Fitting a nanobody to ribosomal protein uS9

The surface this nanobody covers is a mostly helical patch, edged by loops, on small ribosomal subunit protein uS9 from Borrelia hermsii. It mixes exposed hydrophobic side chains with polar and charged ones.

Target sequence: MAKSDVKGINLGMGTGRRKSSVARVYIREGKGDIKINSRDFDSYMQLEKLKTIALSPLVLTNTLGKYDLYINIYGGGISGQAGAIRHGIARALFNLDEEHKMILKSNGFLTRDPRKVERKKFGKKKARKSFQFSKR

Starting nanobody: EVQLVESGGGVVQPGGSLRLSCAASGFTVSKNVMYWYRQAAGIERELIASILPFDLKLYVDSVKGRFTISRDNSENTMYLQMNSLRAEDTGLYYCAADLLEPSGSWRKYWGQGTLVTVSS

Every structure and outcome here is computed rather than measured, with effects on binding inferred from models of the complex. Residues are numbered sequentially along each chain, without an antibody numbering scheme. Each mutant is made from and compared with the baseline, the best design so far.

Q: What comes of Y35V, F54Y and Y59I? In the binder, Tyr35 of CDR1 rests on target Val59, Phe54 of CDR2 lies against target Glu48 and Lys49, and Tyr59 grazes target Ile103.

A: The prediction is about level, so the baseline stays. Tyr54 keeps the old ring's contacts, Val35 has no steady partner, and Ile59 brushes target Asn107. Binder Leu56 also settles onto target Thr52, so gains and losses may cancel.

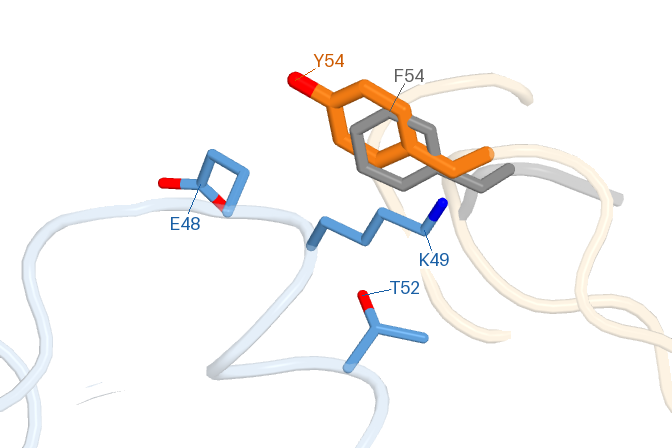
F54Y beside target Glu48, Lys49 and Thr52, with the old side chain gray, the new one orange and target residues blue. Only one of the repeated predictions is pictured each time, with dashes for its possible hydrogen bonds; some don't hold up in repeat predictions, and the text doesn't count them.

Q: What about F54W with K108N? Binder Phe54 sits against target Glu48 and Lys49, while Lys108 in CDR3 just reaches target Asn62.

A: This mutant comes out behind in the prediction, with no reliable placement on the target. Tryptophan may be too bulky here, though losing the lysine could also matter.

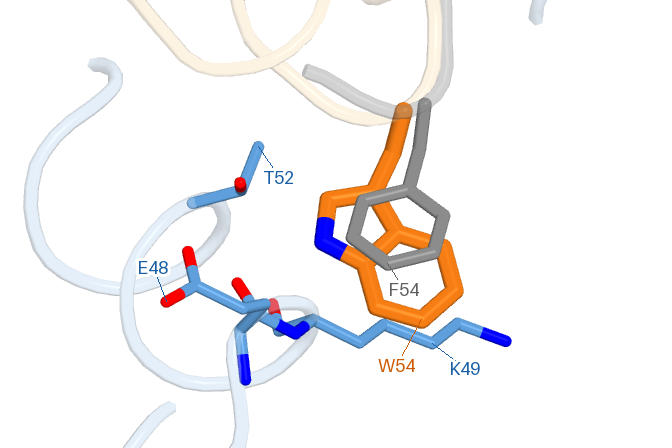
F54W overlaid on the baseline pose, near target Glu48, Lys49 and Thr52.

Q: How do Y35F and L58I fare? Binder Tyr35 leans on target Val59, and binder Leu58 on target Leu60.

A: The calculation disfavors them and finds no convincing pose. Both edits are conservative, which suggests that the tyrosine hydroxyl or the leucine's exact shape matters.

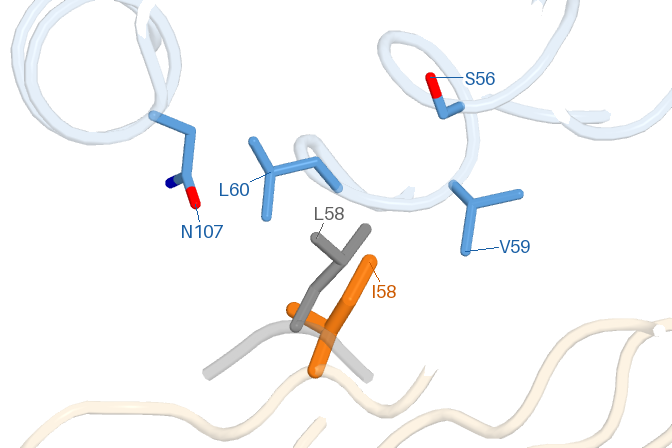
L58I with target Ser56, Val59, Leu60 and Asn107.

Q: What happens with V33Y, L52V and D98W? Binder Val33 meets target Val59, Leu52 spans target Thr52, Ser56 and Val59, and Asp98 lies against target Leu64.

A: By the model, the mutant is less likely to bind, and its position is uncertain. The new rings may crowd the hydrophobic patch, while valine may be too short to span the helix.

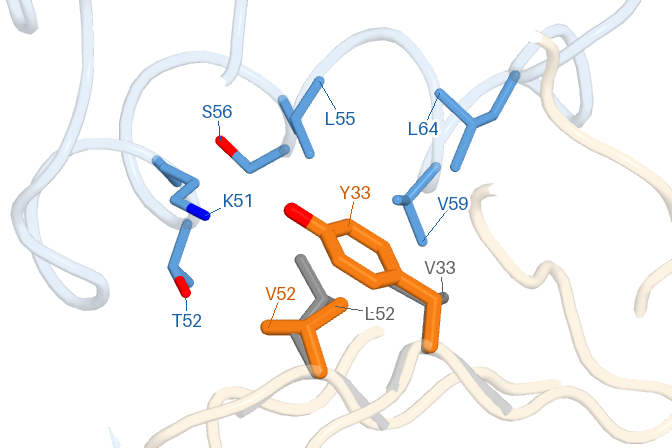
L52V and V33Y overlaid on the baseline pose, near target Thr52, Leu55, Ser56 and Val59.

Q: Where do Y35D and S50R lead? Binder Tyr35 rests on target Val59, which binder Ser50 only skims.

A: They fall behind in the prediction, without a dependable pose. Burying charges beside a valine would cost them their contact with water, a plausible reason.

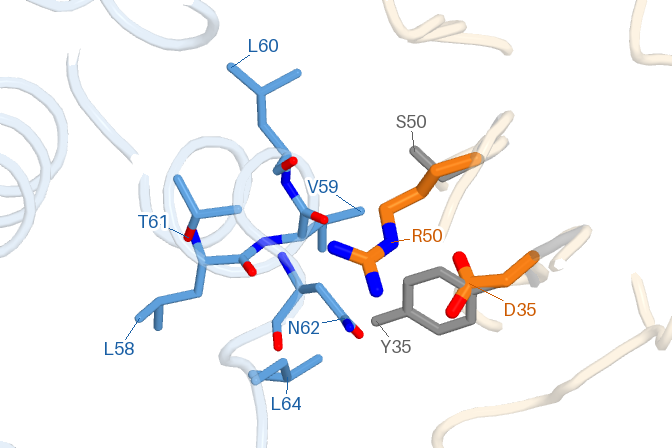
S50R and Y35D overlaid on the baseline pose, near target Val59, Leu60, Asn62 and Leu64.

Q: And S50M with L58F? Binder Ser50 grazes target Val59, and Leu58 sits against target Leu60.

A: The pair is disfavored by the calculation, and no clear arrangement emerges. Hydrophobic side chains suit this patch in principle, but these larger ones may not fit.

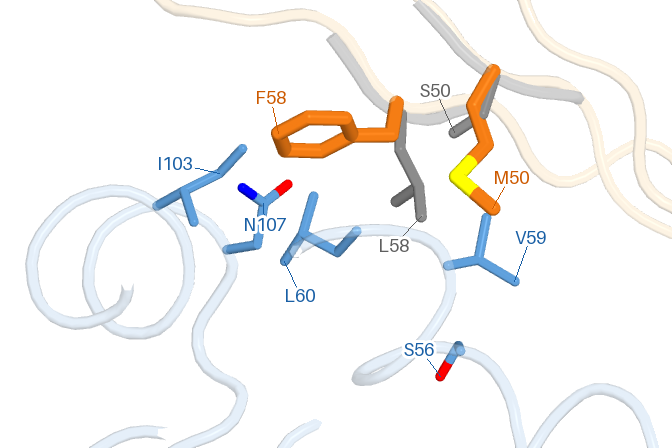
L58F and S50M overlaid on the baseline pose, near target Val59, Leu60 and Ile103.

Q: What do P53R and F54Q do? Binder Pro53 brushes target Thr52, and Phe54 lies along target Glu48 and Lys49.

A: The model rates binding less likely and cannot place the mutant reliably. Losing proline may loosen CDR2, and glutamine lacks a flat face to lay against the long target side chains.

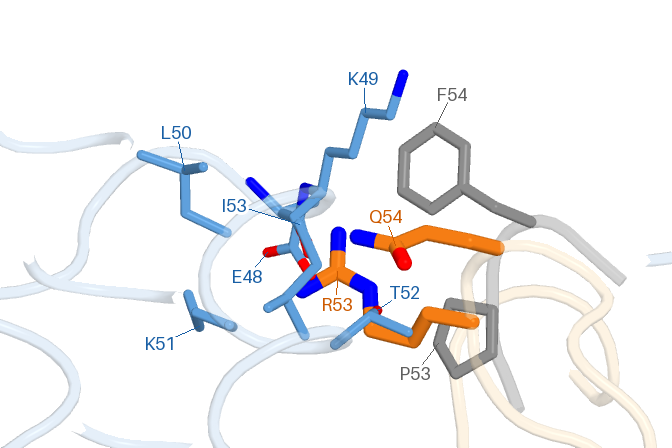
F54Q and P53R overlaid on the baseline pose, near target Glu48, Lys49 and Thr52.

Q: How about F54I, L56F and L100M? Binder Phe54 contacts target Glu48 and Lys49, Leu56 skims target Thr52 and Ser56, and Leu100 just reaches target Asp42.

A: In the prediction this mutant trails the baseline, with its pose unresolved. All three positions stay hydrophobic, so shape is the likelier problem.

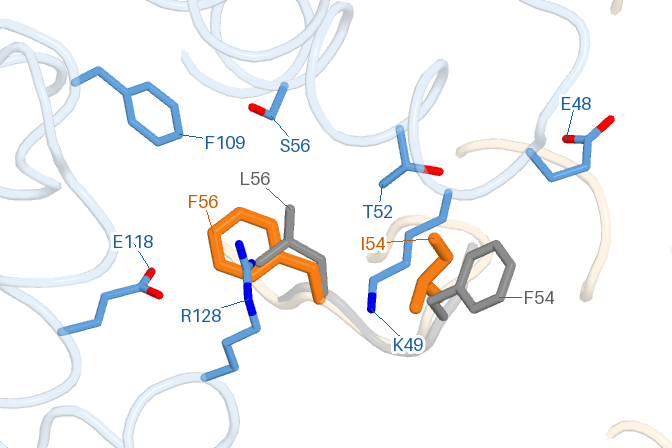
F54I and L56F overlaid on the baseline pose, near target Glu48, Lys49, Thr52 and Ser56.

Q: What follows from S50W and L52K? Binder Ser50 lightly touches target Val59, and Leu52 covers target Thr52, Ser56 and Val59.

A: The calculation disfavors the mutant and yields no trustworthy pose. Lysine would bring a charge into a largely nonpolar contact, and tryptophan may overfill the serine's space.

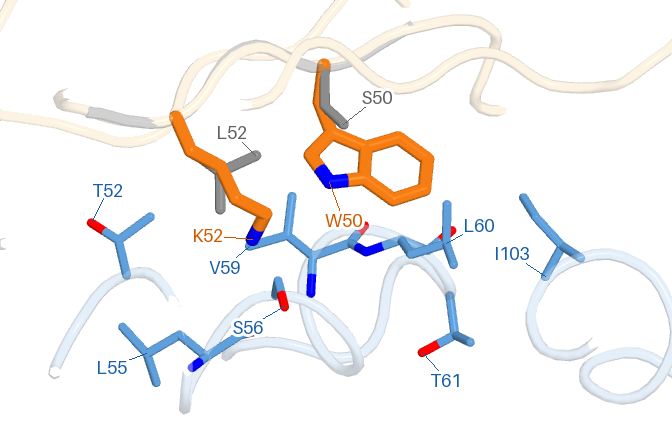
L52K and S50W overlaid on the baseline pose, near target Thr52, Ser56, Val59 and Leu60.

Q: What of V33N, L56D and S105Q? Binder Val33 rests on target Val59, Leu56 grazes target Thr52 and Ser56, and Ser105 hydrogen-bonds to target Asp33.

A: Binding is less likely, by the model, and the placement is unclear. Polar replacements for valine and leucine may weaken the packing, or glutamine may disturb CDR3.

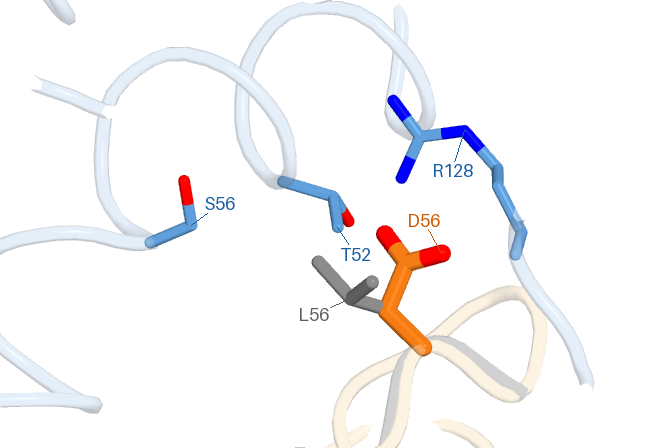
L56D overlaid on the baseline pose, near target Thr52, Ser56 and Arg128.

Q: How do S50E and G104Q compare? Binder Ser50 skims target Val59, and Gly104 brushes target Gly32 and Asp33.

A: They roughly tie with the baseline in the prediction and are not kept. The nanobody takes a different pose, with Glu50 forming a salt bridge to target Arg28 and Gln104 lying against target Arg91. The tie therefore says little about how these edits suit the original site.

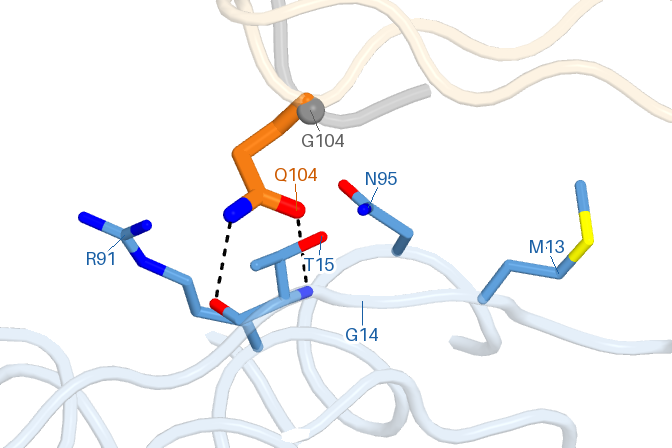
G104Q with the baseline binder overlaid on the new pose, near target Met13, Thr15, Arg91 and Asn95.

Q: What happens with F54V, Y59T and D98Y? Binder Phe54 meets target Glu48 and Lys49, Tyr59 grazes target Ile103, and Asp98 contacts target Leu64.

A: The mutant comes out behind in the prediction, with no settled pose. Losing the ring at 54 or adding bulk at 98 could explain it, though neither is tested alone.

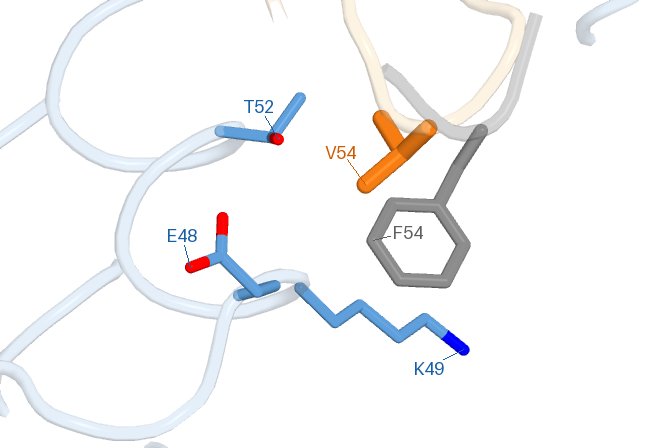
F54V overlaid on the baseline pose, near target Glu48, Lys49 and Thr52.

Q: What about F54Y with D98S? Binder Phe54 lies against target Glu48 and Lys49, and Asp98 against target Leu64.

A: This mutant comes out far ahead in the prediction and becomes the baseline. Tyr54 keeps the same partners, while Ser98 only grazes target Leu64. Elsewhere in the binder, Leu56 settles onto target Thr52, Lys108 gains a hydrogen bond to target Asn62, and Tyr35 eases off target Val59.

Removing a charge beside a leucine may help, and tyrosine keeps the ring while adding a hydroxyl suited to charged surroundings. F54Y also appears in an earlier level result, but with other edits, so the credit cannot be divided.

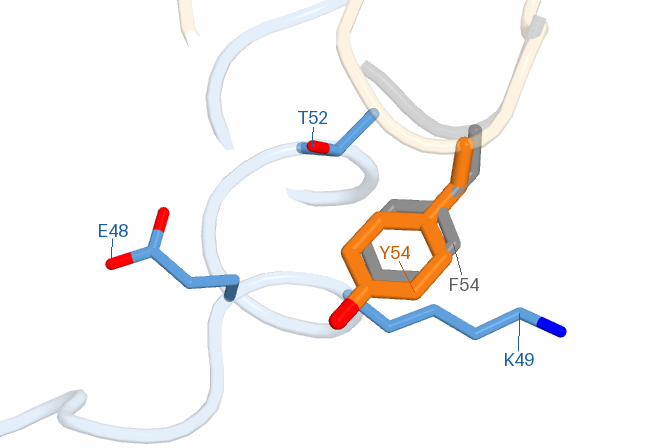
F54Y with target Glu48, Lys49 and Thr52.

Q: Where do Y35E and W106L lead? Binder Tyr35 now skims target Val59 and Leu64, while Trp106 in CDR3 lies across target Leu55 and Leu64.

A: The calculation strongly disfavors them and gives no reliable pose. Leucine probably cannot cover what the broad indole ring does, and glutamate would put a charge beside hydrophobic residues.

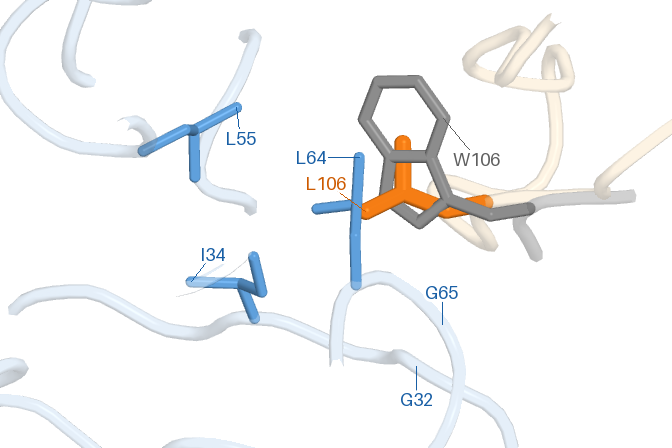
W106L with target Ile34, Leu55 and Leu64.

Q: How do V29A, E101Q and S105G fare? Binder Val29 and Glu101 have no steady target contact, and Ser105 now just brushes target Lys31.

A: The mutant is more likely to bind, by the model, and all three edits join the baseline. Ala29 and Gln101 still lack steady partners, and Gly105 lightly touches target Lys31, Gly32 and Asp33. These contacts do not explain the gain, although glycine might let CDR3 sit more comfortably.

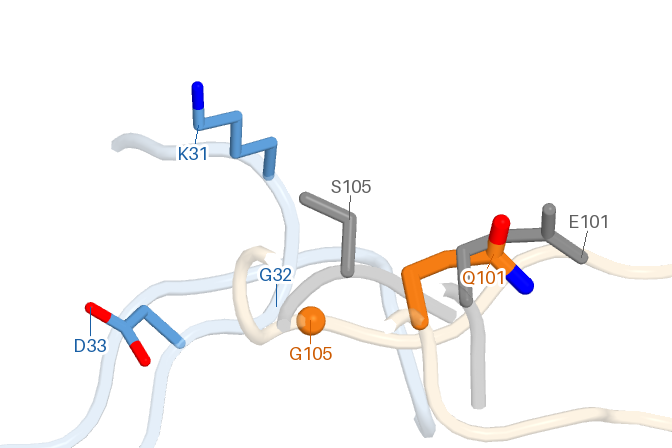
S105G and E101Q with target Lys31, Gly32 and Asp33.

Q: What do Y35W, L52N and W106F do? Binder Tyr35 grazes target Val59 and Leu64, Leu52 spans target Thr52, Ser56 and Val59, and Trp106 covers target Leu55 and Leu64.

A: They land far behind in the prediction, with the placement uncertain. A polar residue at 52 and a smaller ring at 106 may erode the hydrophobic contact, and tryptophan at 35 may crowd it.

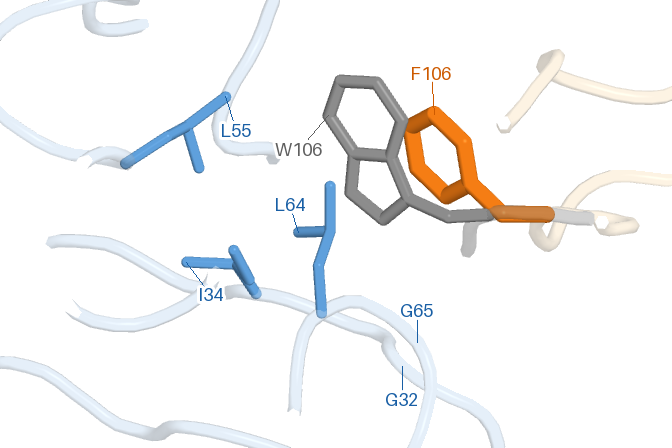
W106F overlaid on the baseline pose, near target Ile34, Leu55 and Leu64.

Q: What comes of S98P and K108T? Binder Ser98 skims target Leu64, and Lys108 hydrogen-bonds to target Asn62.

A: By the model, this mutant is far less likely to bind. Pro98 presses against target Leu64 and binder Tyr35 returns to target Val59, but Thr108 has no steady partner. Binder Leu58 also loses its packing against target Ser56, as does Leu100 against target Asp42. The lost hydrogen bond, or a loop reshaped by proline, may outweigh the new contacts.

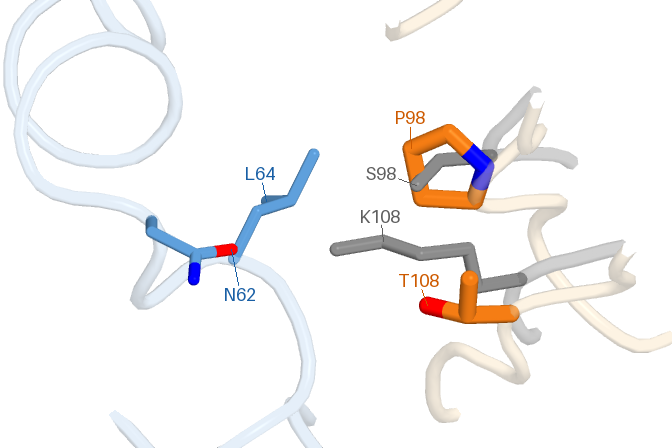
S98P and K108T with target Asn62 and Leu64.

The best design overall carries V29A, F54Y, D98S, E101Q and S105G. It is far ahead of the start in the prediction, and its interface is modelled with moderate confidence.

Final sequence: EVQLVESGGGVVQPGGSLRLSCAASGFTASKNVMYWYRQAAGIERELIASILPYDLKLYVDSVKGRFTISRDNSENTMYLQMNSLRAEDTGLYYCAASLLQPSGGWRKYWGQGTLVTVSS

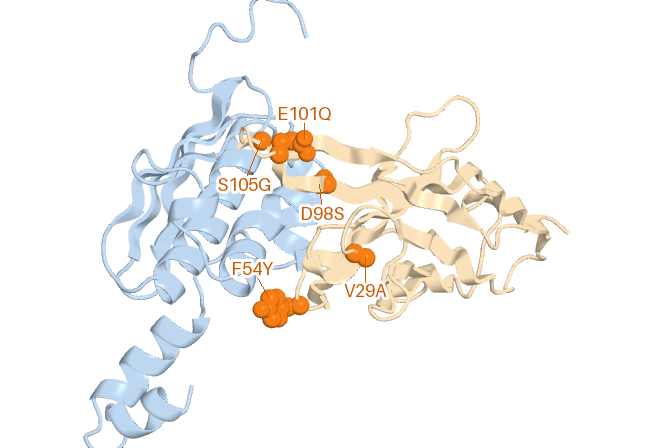
The whole final complex, with the target pale blue, the binder pale orange and side chains that differ from the start as orange spheres.

The predictions favor a binder that covers target Leu55, Val59, Leu60 and Leu64 with closely fitted hydrophobic side chains: aliphatic ones at binder Val33, Leu52 and Leu58, and a broad ring at Trp106. Around them, binder Tyr54 lays a ring against target Glu48 and Lys49, while binder Leu47, Leu56, Val60 and Leu100 meet target Asn62, Thr52, Ile103 and Asp42, respectively. Polar side chains complete the interface, with hydrogen bonds from binder Tyr37 and Lys108 to target Asn62, and from binder Asp61 to target Ser106.

The favored combination also has small residues at binder positions 98 and 105. Mutants that put a charge at 35, replace Leu52 or Leu58, drop the ring at 54, put an aromatic residue or proline at 98, shrink Trp106 or replace Lys108 are all disfavored. Because those edits always come in groups, they are patterns to avoid rather than verdicts on single residues.